Nanobody variants against ribosomal silencing factor RsfS

The target is ribosomal silencing factor RsfS from Bacillota: MDTENFKNEIVEVLKEKKAKDLISIEVRDVTTLTDYFVICTGTSDRHRKSMADDVQEKAEALGMTVSMPVEGYNQSKWILIDCMDVVVNIFEKETRSRYNLEKLWSDGVLEEIRENNKEEKK

The starting nanobody, numbered sequentially along its chain, is: QVQLQESGGGLVQAGGSLRLSCAASERIEDILIMGWYRQAPGKEREFVATISSLGLKDYADSVKGRFTISRDNAKNTVYLQMNSLKPEDTAVYYCAAAKRGGGTVDDYWGQGTQVTVSS

Predicted structure:
């Protein structure tokens, strides 16, 4: 699967799960670590874990191998899902501000992912 | 499990320089991000500088042009060169690391080193 299409599929999963402040950064020309960072915020431990589970499930359904070891408790303040060409980062709000990956990788091509407006009524 | 040890703090006059060191107990190539944070009395801990495992750097606006973060992989050490110091830079400086731990990223912090800039 094309890496951009794969990134877009992961982004859609996160949108459906109501991820906050969802962005992607294309870093193919900046680093050899990956082609895309996908970064978002989850509002609770359960929300962040649920998003991580759905990302892993989607990646496996698309034929990617993703390992997601069972963790002990709580915390999950920064969940990292390594899908090779796409690295997904699911943050707790304060931890995201601490590390500020979007500024650290500011030489990449940033895309802010807008919330779905299908529920716009009116 | 990552142990971080800061050194190099002290008392310096305004306009002076200090270099902080942060020695890590593990290979710093295997640590996603290392950085420096500071906390003045009665204030929240604030970001100073970070360096990624690939050497990409970021700085707080208040220190850009005066501070330089660097790494030495052979010594497992990250440095913060602080030039043109101001009284406002007085704080405890903490080294921090973010390292992968089986699907999550864990935070590690040093004990801190005091930097005091007299006017």

Every structure and binding outcome here is a prediction, not a measurement.

Q: The starting nanobody has no reliable placement on RsfS, so the contacts of its CDR2 residue L54 are unknown. What does L54A do?

A: The variant ranks far better and becomes the baseline. A54 grazes target L33 and W105, which suggests that leucine is too bulky for this spot.

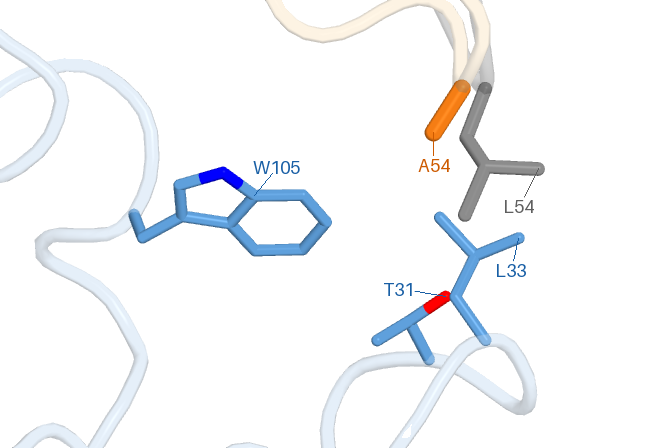
L54A beside target T31, L33 and W105, with the old side chain gray, the new one orange and target residues blue. Throughout, dashed lines are the polar contacts of just the one model drawn; the description keeps to bonds found in a majority of the models.

Q: Nearby in CDR2, L56 rests against target L104 and W105. How does L56P fare?

A: It is computed to be favorable and is carried forward. Proline keeps both contacts, and binder A54 now settles against target W105. The rigid ring may steady the loop over this hydrophobic patch.

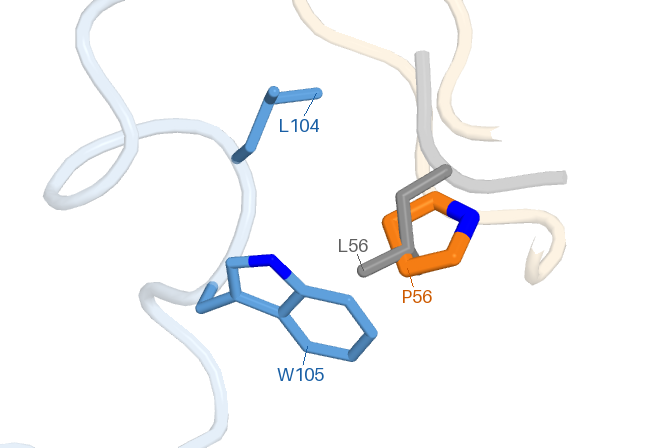
L56P with target L104 and W105.

Q: In CDR3, D107 forms a salt bridge with target R98 and touches target Y99. What follows from D107F?

A: Computed binding goes down sharply, and the nanobody can no longer be placed reliably. Phenylalanine cannot pair with arginine's positive charge, which is the likely cost.

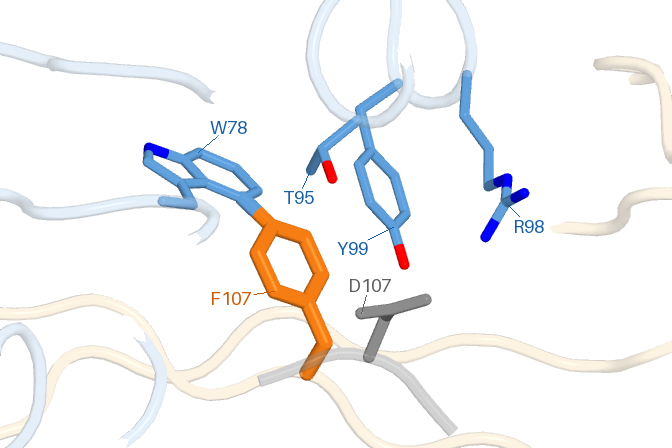
D107F with target W78, T95, R98 and Y99.

Q: CDR3 residue V105 lies against target W78 and L80, with a backbone hydrogen bond to W78. What about V105W?

A: It ranks far worse, leaving no dependable binding mode. The large indole probably cannot fit while the two backbones stay paired.

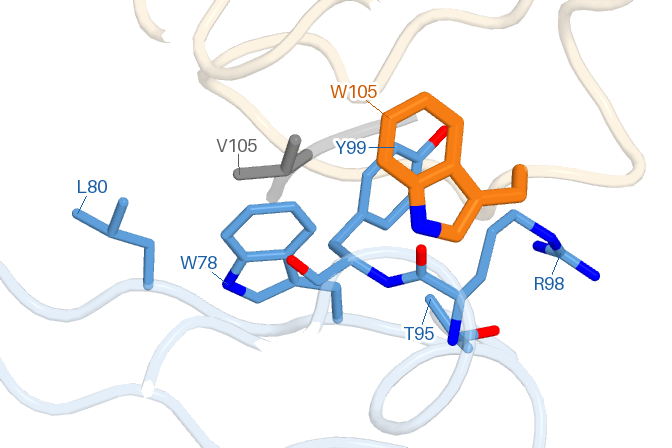
V105W laid onto the baseline pose, with target W78, L80 and Y99.

Q: Its neighbor T104 contacts target Y73 and S76. How does T104A compare?

A: The modelled interaction gets stronger, and the substitution joins the baseline. A104 touches only Y73, while binder R100 gains a hydrogen bond to the backbone of target L80 and loses its packing against target D82. The smaller side chain may let CDR3 seat differently.

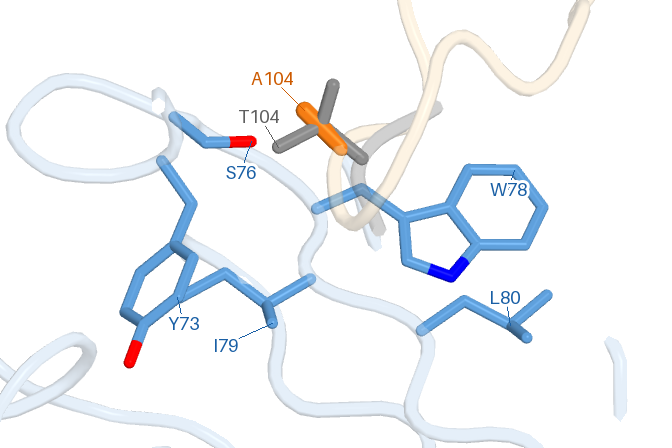
T104A with target Y73, S76 and L80.

Q: R100 in CDR3 touches target M68 and L80, hydrogen bonds to the L80 backbone and forms a salt bridge with target D82. What does R100K change?

A: It is predicted to be harmless but no better, so the baseline keeps arginine. Lysine retains only the packing against L80, and binder G103 loses its backbone hydrogen bond to target P69. The contacts do not explain why these losses cost so little.

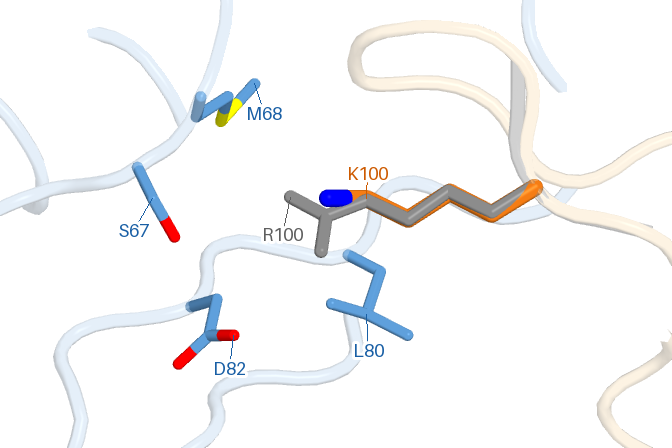
R100K with target S67, M68, L80 and D82.

Q: Binder A54 sits against target L33 and W105. What happens with A54H?

A: The variant ranks far worse. Histidine touches L33 but not W105, and the backbone bond between binder G103 and target P69 disappears. As with leucine, the side chain seems too large for the space.

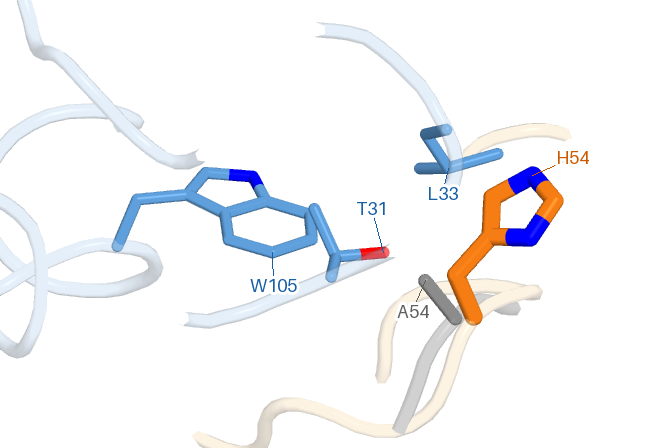
A54H with target T31, L33 and W105.

Q: Binder P56 contacts target L104 and W105. What does P56L do on the current baseline?

A: Restoring leucine is computed to be strongly unfavorable. It touches target V30 and W105, and the backbone of binder Y59 gains a hydrogen bond to target K103. However, binder A54 loses target W105, and binder G103 loses its bond to target P69. This fits the idea that proline holds CDR2 in a useful shape.

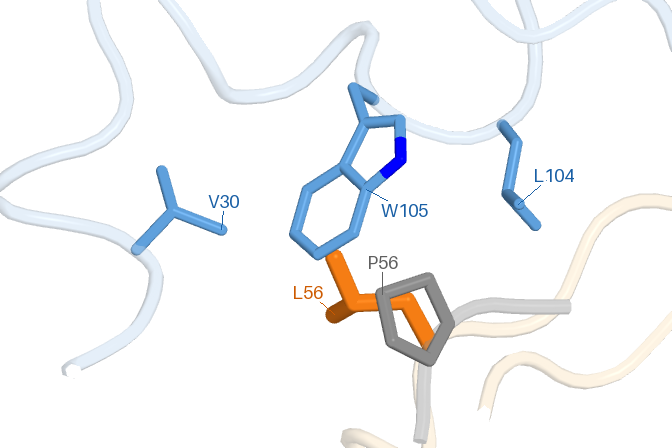
P56L with target V30, L104 and W105.

Q: In CDR1, L32 leans on target W78. How does L32R rank?

A: It ranks far worse, with no trustworthy model of the complex. A long, charged side chain is probably a poor match for this largely nonpolar surface.

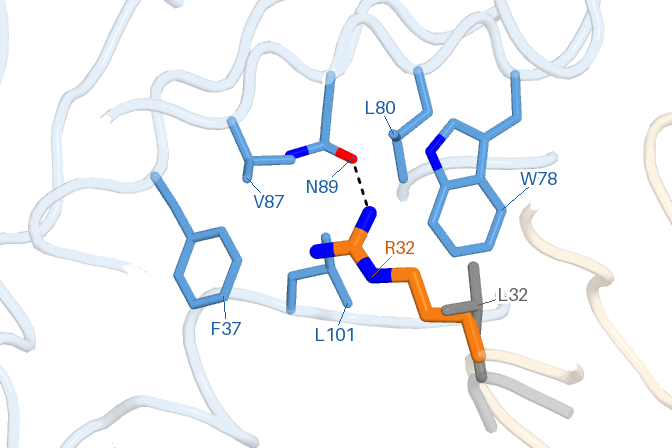
L32R with target F37, W78, L80 and V87.

Q: Binder D107 still pairs with target R98 and touches target Y99. What is the effect of D107W?

A: It is predicted to be very harmful, and the nanobody's position becomes uncertain. Like phenylalanine, tryptophan removes the charge and adds bulk, and either could be responsible.

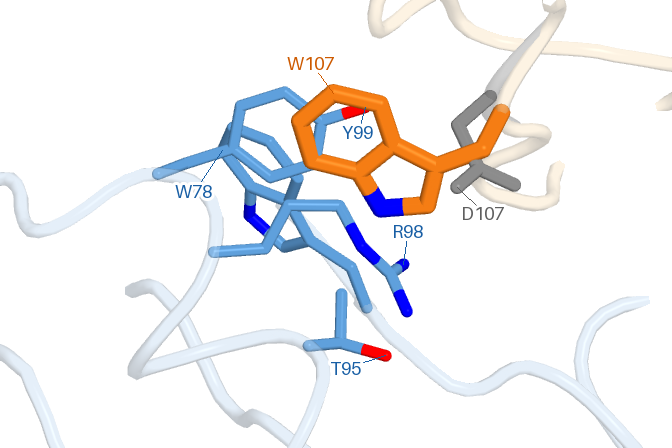
D107W laid onto the baseline pose, with target R98 and Y99.

Q: Binder V105 contacts target W78 and L80 and pairs with the W78 backbone. What does V105A do?

A: Computed binding drops steeply, and no clear binding mode remains. Alanine could still make the backbone bond, so valine's hydrophobic contact probably matters in its own right.

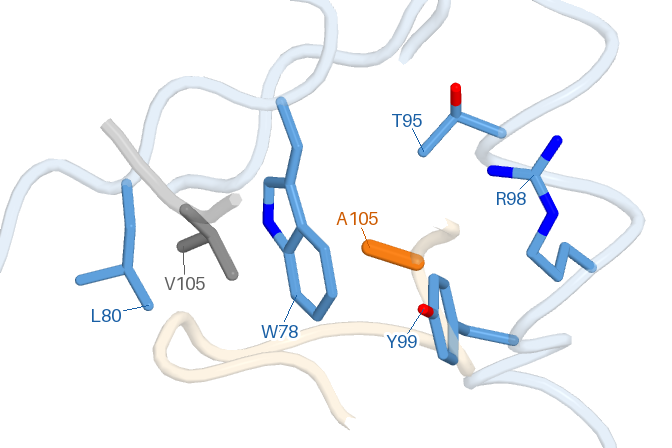
V105A laid onto the baseline pose, with target W78 and L80.

Q: S52 in CDR2 only brushes target L104 and W105. What comes of S52F?

A: The variant ranks far worse and cannot be positioned with confidence. Light contact need not mean spare room, and the ring may push CDR2 away from the target helix.

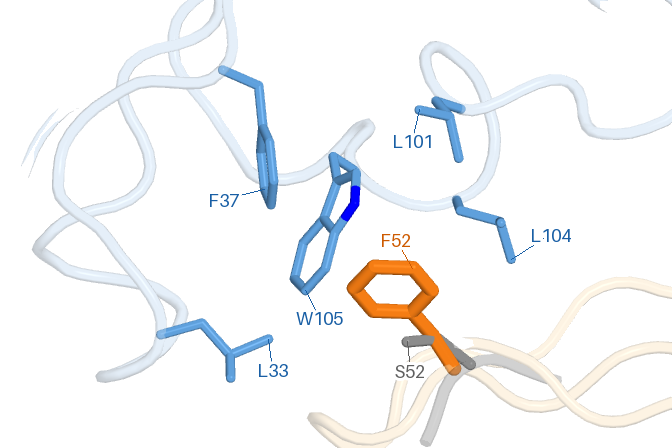
S52F with target L33, L101, L104 and W105.

Q: How does V105Y fare, replacing the binder valine that rests on target W78 and L80?

A: It is computed to be highly unfavorable, again without a reliable placement. Taken with tryptophan and alanine, this suggests a site suited to something close to valine's size.

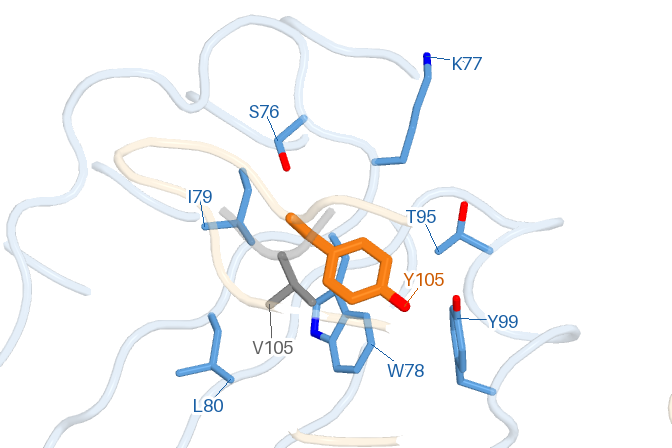
V105Y with target S76, W78, L80 and Y99.

Q: Binder P56 lies on target L104 and W105. What is predicted for P56E?

A: The modelled interaction gets much weaker, and the contacts become uncertain. Glutamate likely loosens the loop while bringing a charge to a hydrophobic patch.

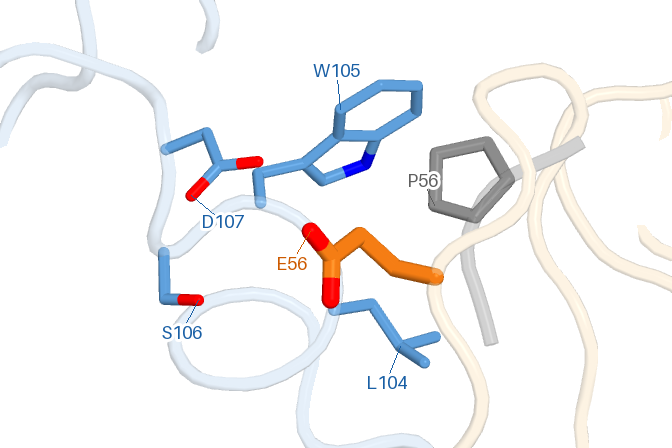
P56E with target L104, W105, S106 and D107.

Q: Binder L32 touches target W78. Where does L32Y land?

A: It ranks far worse. Tyrosine reaches target W78 and L80, but CDR3 contacts shift. Binder R100 gains packing and a salt bridge with target E71 while losing its hydrogen bond to target L80. Binder G103 switches its backbone bond from target P69 to G72, and binder A98 leaves target W78. The larger ring may displace CDR3, with the new contacts failing to compensate.

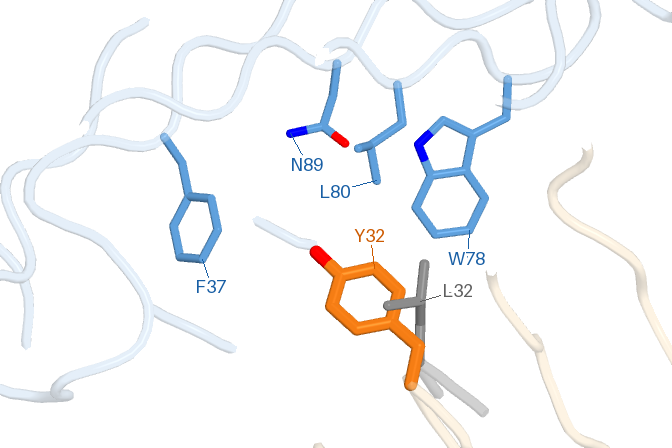
L32Y with target F37, W78, L80 and N89.

The best design carries L54A/L56P/T104A, ranks far better than the start and has a confidently predicted interface: QVQLQESGGGLVQAGGSLRLSCAASERIEDILIMGWYRQAPGKEREFVATISSAGPKDYADSVKGRFTISRDNAKNTVYLQMNSLKPEDTAVYYCAAAKRGGGAVDDYWGQGTQVTVSS

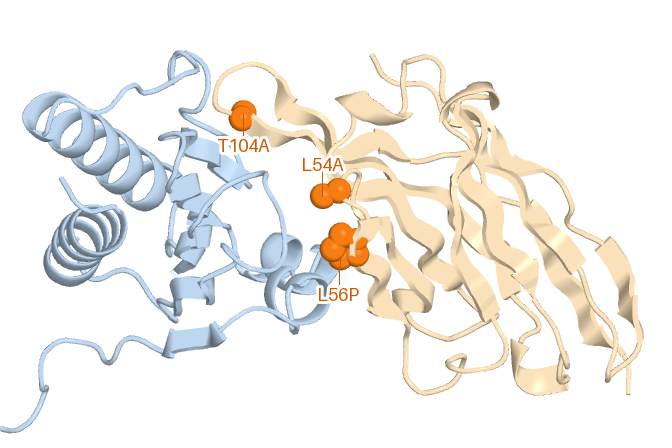
The final complex, with the target pale blue, the binder pale orange and side chains that differ from the start as orange spheres.

The predictions favor a binder that fits closely over two hydrophobic areas of RsfS. On the strand bearing target W78 and L80, they prefer medium aliphatic side chains at binder L32 and V105, alongside backbone hydrogen bonds from binder G103 and V105, and alanine over threonine at binder 104. At target L33, L104 and W105, they prefer a compact CDR2, with small residues at 52 and 54 and proline at 56.

Among the charged contacts, the predictions favor keeping binder D107 opposite target R98, whereas binder 100 accepts arginine or lysine. The model also places binder I33 against target W78, Y99 and L104, binder Y37 and W109 against target R98, and binder D58 in a salt bridge with target K103, though no variant tests these. The substitutions to avoid are aromatic rings at binder 32, 52, 54, 105 or 107, leucine at 54 or 56, arginine at 32, glutamate at 56 and alanine at 105.